Editing a minibinder against a paddlefish butyrophilin-like protein

The binder covered a patch of strands and loops on butyrophilin subfamily 2 member A2-like from Polyodon spathula, where aromatic and methionine side chains lay among charged ones. The target sequence, possibly a single domain of the protein, was: MEVTMDENTANKYLSVTNGKQVKVNPTASDKPPSLDRFDMKPCVLSRQAYNSGIIKVEVDVDKINMWRVGVVTKSAKRHGFTMMQPSNYYWVVEWNGRELVALDYTQIVIHKKFIRTLVMYLDVDNKKVTFDVDDNVNVYTFDRMAFSEPLYILFSTTDENNQLTIK

The starting design, a helical minibinder of 64 residues, was: MSEEQKEINRKVREFIEEIMRRGGDWEYDFEELYEEIEDEKVKKAIKENAFHILKKLRKYELER

Folding the sequences together gives this model.
Amino acid sequence: MEVTMDENTANKYLSVTNGKQVKVNPTASDKPPSLDRFDMKPCVLSRQAYNSGIIKVEVDVDKINMWRVGVVTKSAKRHGFTMMQPSNYYWVVEWNGRELVALDYTQIVIHKKFIRTLVMYLDVDNKKVTFDVDDNVNVYTFDRMAFSEPLYILFSTTDENNQLTIK
Amino acid sequence: MSEEQKEINRKVREFIEEIMRRGGDWEYDFEELYEEIEDEKVKKAIKENAFHILKKLRKYELER
Repeated sequence: MEVTMDENTANKYLSVTNGKQVKVNPTASDKPPSLDRFDMKPCVLSRQAYNSGIIKVEVDVDKINMWRVGVVTKSAKRHGFTMMQPSNYYWVVEWNGRELVALDYTQIVIHKKFIRTLVMYLDVDNKKVTFDVDDNVNVYTFDRMAFSEPLYILFSTTDENNQLTIK
Repeated sequence: MSEEQKEINRKVREFIEEIMRRGGDWEYDFEELYEEIEDEKVKKAIKENAFHILKKLRKYELER
């Protein structure tokens, strides 16, 4: 099944188009309150949760000055401003406008050049997720991930001028 | 603007400034300080403006 974004999980400042693009709407949209919706974190989740196999996601991140992409457990806290790190069941990489950082148990700088395409490989059965950036293979791997429930794919941005696109 | 709203705005500004003053991991400080706030009206104001506050803190971090 194709990876798509679930608008029902999107923060009020994020708009999802065709399940494939997410962009900031700076005036916020009228979204119904929901226990499934991020209320402070500018995030959106995939529609499907994954409990087995290998899932490949290719994301156009060109020109975006801030984004996060990764995975999160089904029951991980979505409300409030919990840090998005493995102790909270988030495994994400972040482009902060200057460098790509893995938000592991410590923050690890993995790439310092502008990125056009991010590829994520989620290997649920082997409990790892691997990232490629442009022509650079496996710039980071979260391995030995501690989870016992399905994973959603997470997308996040605060860039008001550009959008994240699932290719 | 009411006196109550002026006080809420002041406390939100103080929240942001304390995170900046600490100069450390701003996300950790945001989470910690936010949960310590007892005034529910101040918490609500931070929550409703979280997107813009996050952008400000991130910009500050990159520029220092």

Its second and third helices faced the target. Each step edited the baseline, the best design up to that point, and was compared with it. All structures and binding changes here came from computer prediction, and none was measured.

The first step was Lys47Val/Glu48Pro, in the binder's third helix. Lys47 lay against the target's Met40 and formed a salt bridge with Asp39, while Glu48 grazed Lys12 and Tyr13. The pair was predicted to impair binding severely, and no reliable pose emerged. Losing the salt bridge or straining the helix with proline could each explain that.

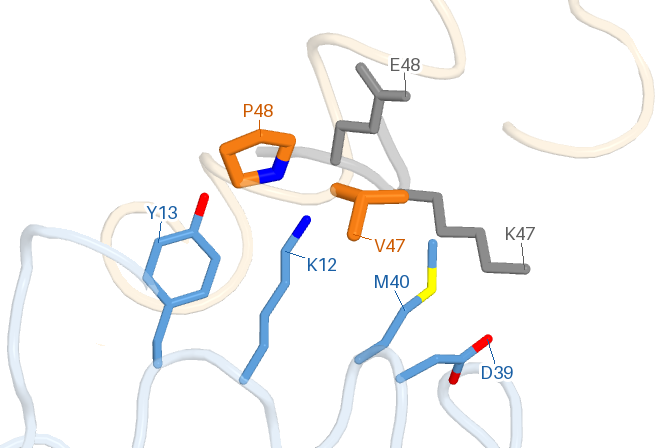
Lys47Val/Glu48Pro near target Lys12, Tyr13, Asp39 and Met40, with old side chains gray, new ones orange and target residues blue. Here and below, any dashes link polar atoms that lie close in one sampled model; the discussion ignores those that don't recur across predictions.

Glu31Lys reversed a charge in the second helix, where the glutamate rested on the target's Phe81. The prediction was strongly deleterious. The binder could not be placed with confidence, and the old contact did not explain why charge should matter here.

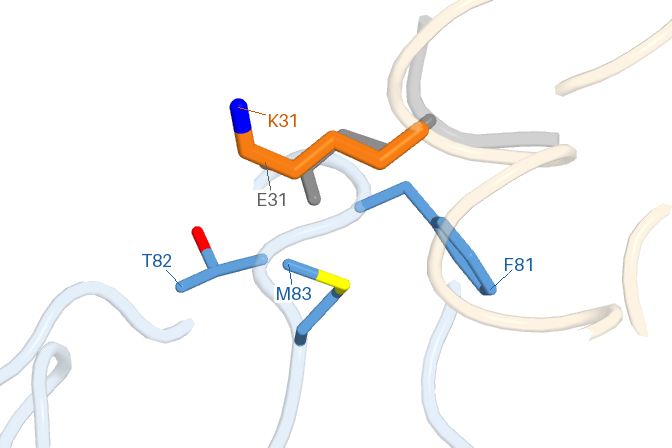
Glu31Lys beside target Phe81, Thr82 and Met83.

Ile46Tyr changed a third-helix residue that only brushed the target's Met40. Predicted binding fell steeply, with no dependable pose. The bulky ring may not have fitted the space that isoleucine occupied.

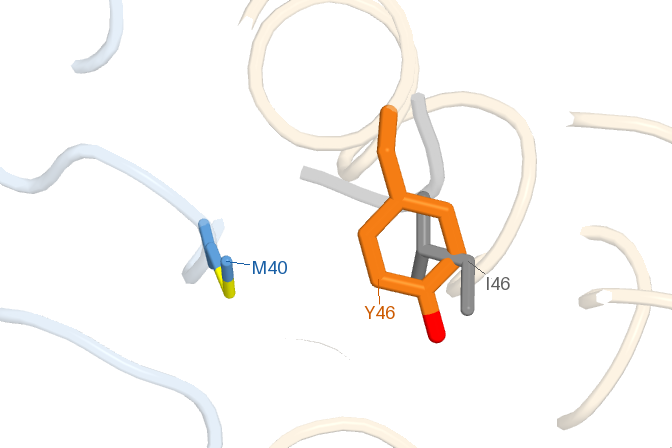
Ile46Tyr beside target Met40.

Next came Tyr34Ile, at a second-helix position that packed against the target's Met40. This was predicted to be highly deleterious, leaving the complex uncertain. A shorter aliphatic side chain probably could not replace the ring's reach and flat surface.

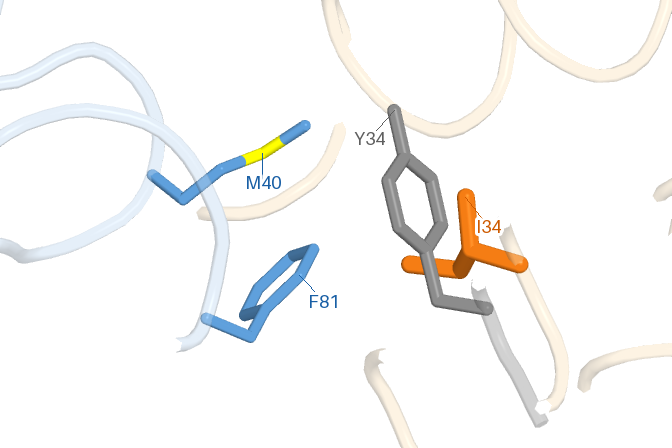
Tyr34Ile with target Met40 and Phe81.

Tyr28Phe removed the hydroxyl from a second-helix ring lying on the target's Met83. It was predicted to be neutral and was not kept. Phenylalanine held the same contact, suggesting that the hydroxyl was dispensable, and the binder's His52 gained a hydrogen bond to target Tyr13.

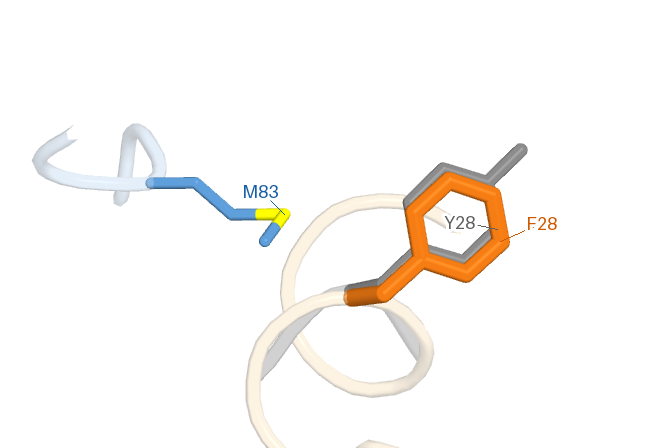
Tyr28Phe next to target Met83.

Phe30Tyr/Glu31Asp altered neighbors in the second helix. Both original residues touched the target's Phe81, and Phe30 also met Met40. Together the edits were predicted to impair binding greatly, and no trustworthy pose resulted. The added hydroxyl may have been unwelcome among nonpolar groups, or aspartate may have been too short.

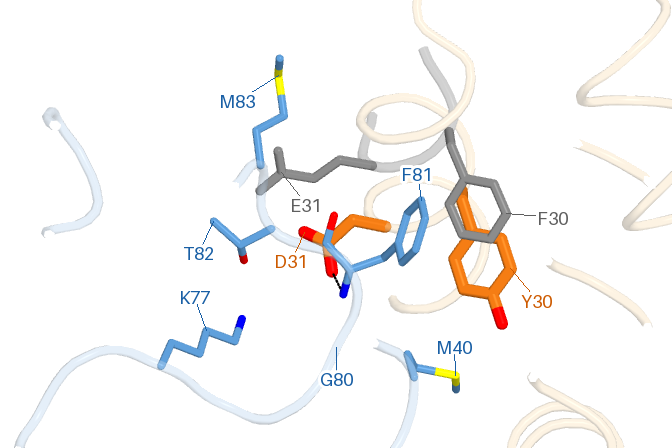
Phe30Tyr/Glu31Asp near target Met40, Phe81, Thr82 and Met83.

Phe30Leu replaced that same ring, which touched target Met40 and Phe81, with a smaller hydrophobic side chain. It was predicted to improve binding and became the baseline. Leu30 gave up Met40 but kept Phe81, which now also met the binder's Tyr34, Ile46 and Ala50. The binder's Glu27 left Phe81 and drew away from the like charge of target Glu94. Leucine seemingly made room for Phe81 to settle between the helices while still supporting it.

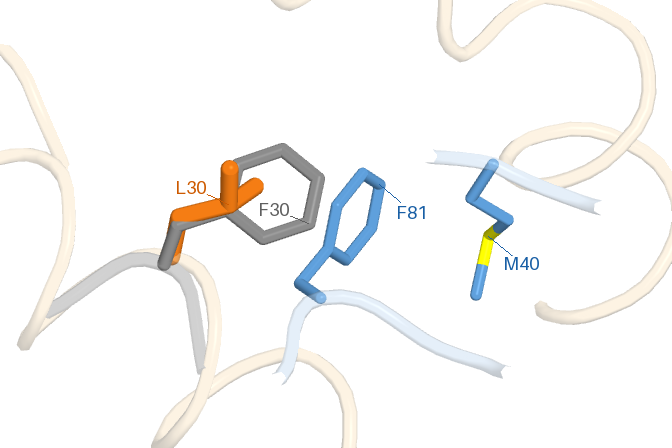
Phe30Leu with target Met40 and Phe81.

Ala45Gly edited a third-helix residue with no lasting target contact. It was predicted to be deleterious. Glycine made no steady contact either, so the cost may have come from its tendency to destabilize helices.

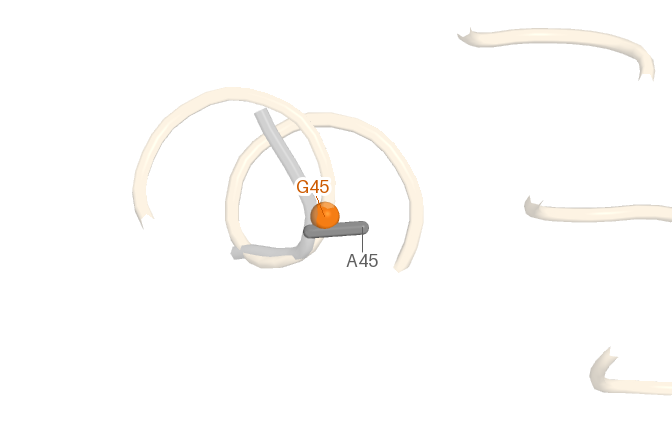
Ala45Gly, with no target residue close enough to draw.

Leu30Ala/Leu54Ile changed a leucine in each contacting helix. Both touched the target's Phe81, and Leu54 also reached Pro42. A large loss of binding was predicted. Both replacements still met Phe81, but Ile54 missed Pro42, and the binder's Phe15 took up contact with Phe81 as Ala50 lost it. The pocket around that ring had apparently rearranged, though this step could not separate the two edits.

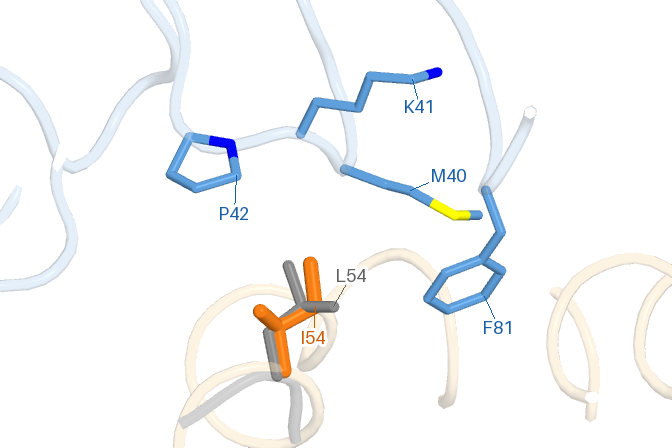
The Leu54Ile edit near target Met40, Lys41, Pro42 and Phe81.

Tyr34Leu revisited the binder's tyrosine, which by now packed against both Met40 and Phe81 of the target. The edit was predicted to impair binding sharply and gave no credible pose. As with isoleucine, hydrophobicity alone seemed a poor substitute for the tyrosine ring.

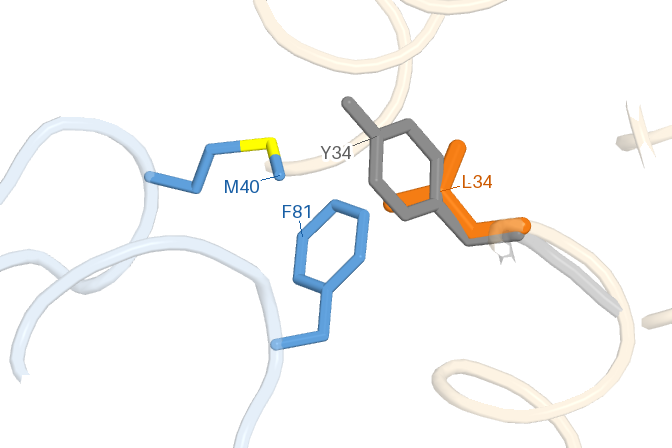
Tyr34Leu laid onto the baseline's pose, with target Met40 and Phe81.

Lys55Phe replaced a third-helix lysine that lay along the target's Thr158 and formed a salt bridge with Glu160. The predicted effect was heavily deleterious, with the binder's placement unresolved. An uncharged ring could not pair with the glutamate, a likely source of the loss.

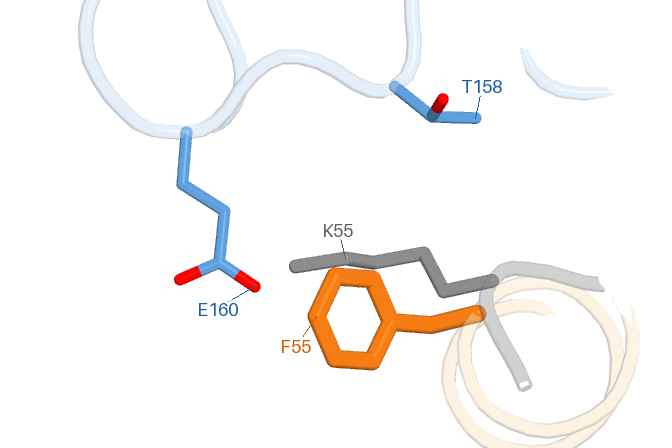
Lys55Phe beside target Thr158 and Glu160.

Asp25Asn/Arg58Glu combined a loop edit with a charge reversal in the third helix. Asp25 skimmed the target's Met83. Arg58 touched Met66 and hydrogen-bonded to Thr158, but sat near the target's similarly charged Arg68. The pair was predicted to be beneficial and was carried forward.

Asn25 still only skimmed Met83. Glu58 kept the Met66 contact and the hydrogen bond, packed against Thr158 and formed a salt bridge with Arg68. The binder's Glu27 lost its own bridge to Arg68 and hydrogen-bonded to target Gln107, returning close to Glu94, while Lys55 packed against Glu160. Turning repulsion into attraction was the likeliest reason for the gain, although neither edit was tried alone.

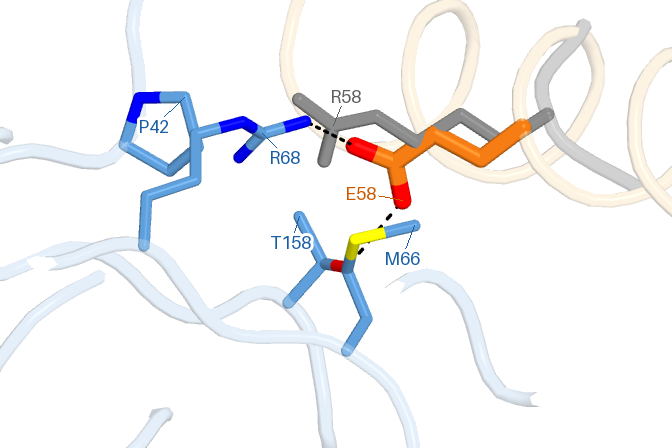
The Arg58Glu edit among target Pro42, Met66, Arg68 and Thr158.

Leu54Ile was then tried by itself, where leucine touched the target's Pro42 and Phe81. It was predicted to be neutral, and the baseline stayed. Isoleucine preserved both contacts. That pointed toward Leu30Ala as the cause of the earlier loss, though the baseline had changed in between.

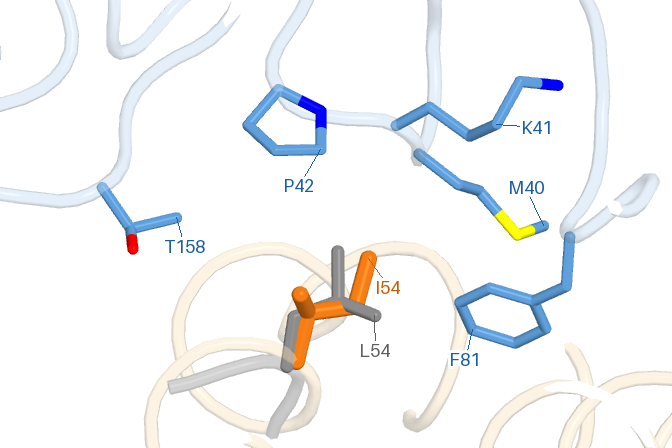
Leu54Ile near target Met40, Pro42, Phe81 and Thr158.

Lys55Tyr put a hydroxyl-bearing ring in place of the lysine that lay against target Thr158 and paired with Glu160. It was predicted to impair binding badly. Tyr55 made only glancing contact with Thr158 and lost Glu160. Both aromatic replacements thus suggested a need for a flexible, positive side chain.

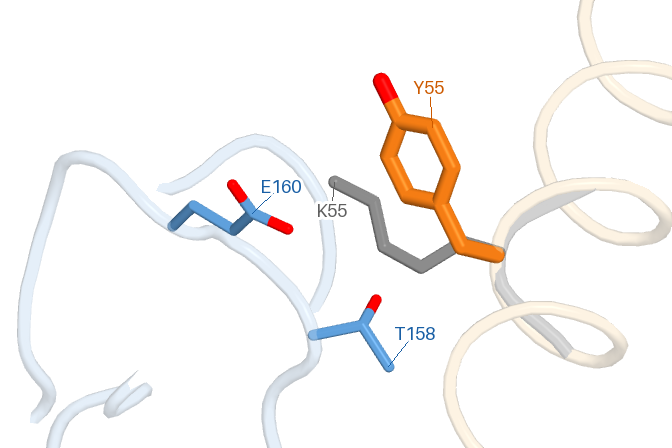
Lys55Tyr beside target Thr158 and Glu160.

Phe51Asn/Glu61Tyr changed two third-helix residues. Phe51 nestled among the target's Tyr13, Val24, Pro42, Thr158 and Glu160, whereas Glu61 hardly reached Arg98. The combination was predicted to be very deleterious. Asn51 retained only Tyr13, Tyr61 made no steady contact, and the binder's Glu27 regained its bridge to target Arg68. Emptying the phenylalanine's pocket probably did the damage, but the edits were not separated.

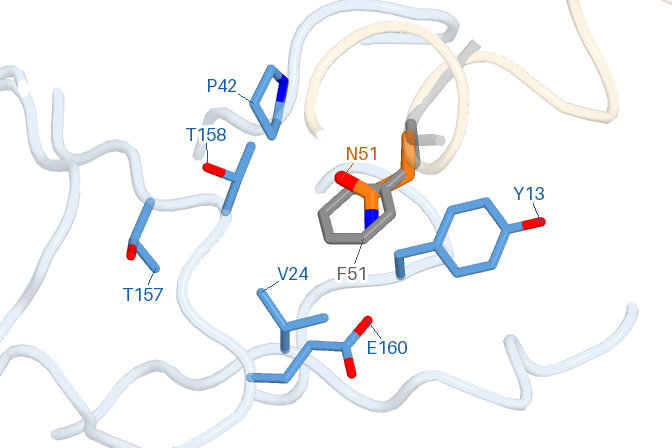
The Phe51Asn edit among target Tyr13, Val24, Pro42, Thr158 and Glu160.

Glu40Pro changed a residue early in the binder's third helix that had no persistent target contact. Predicted binding was essentially unchanged, and the edit was left behind. Proline also stayed clear of the target, and helices generally tolerate it near their start.

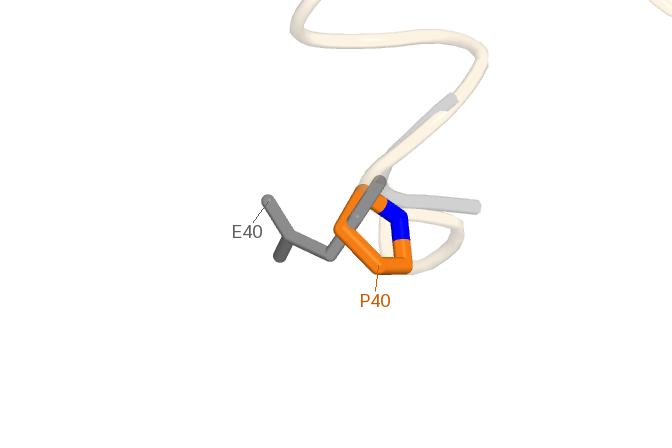
Glu40Pro, with no target residue near enough to draw.

The best design carried Asp25Asn, Phe30Leu and Arg58Glu. It had a confidently modelled interface and was predicted to bind far better than the starting design. Its sequence was: MSEEQKEINRKVREFIEEIMRRGGNWEYDLEELYEEIEDEKVKKAIKENAFHILKKLEKYELER

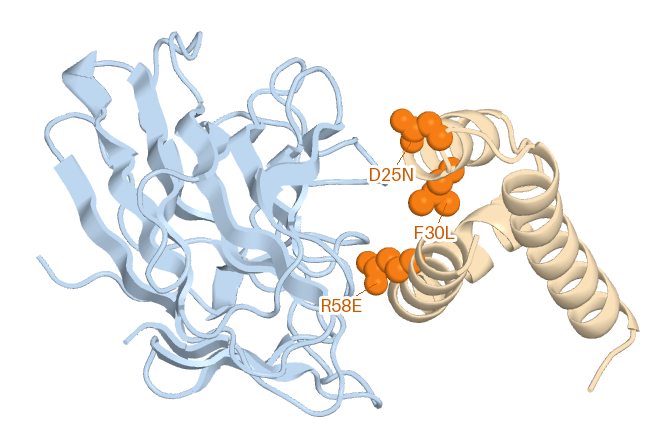
The final complex, with the target pale blue, the binder pale orange and side chains that differ from the start as orange spheres.

The predictions favored a binder that enclosed the target's Phe81 and covered Met40 with well-fitted side chains: a medium-sized hydrophobic residue such as leucine at binder position 30, tyrosine at 34, isoleucine at 46, and leucine or isoleucine at 54. Either tyrosine or phenylalanine served at 28, against target Met83. The ring of the binder's Phe51 appeared to suit the pocket lined by target Tyr13, Val24 and Pro42.

Around that core, the predictions favored complementary charges: binder Lys55 opposite target Glu160 and, on the evidence of paired edits, Glu58 opposite Arg68 and Lys47 opposite Asp39. They argued against lysine in place of the binder's Glu31, aliphatic replacements at 34, a bulky ring at 46, aromatics at 55, and glycine or probably proline in the body of the third helix.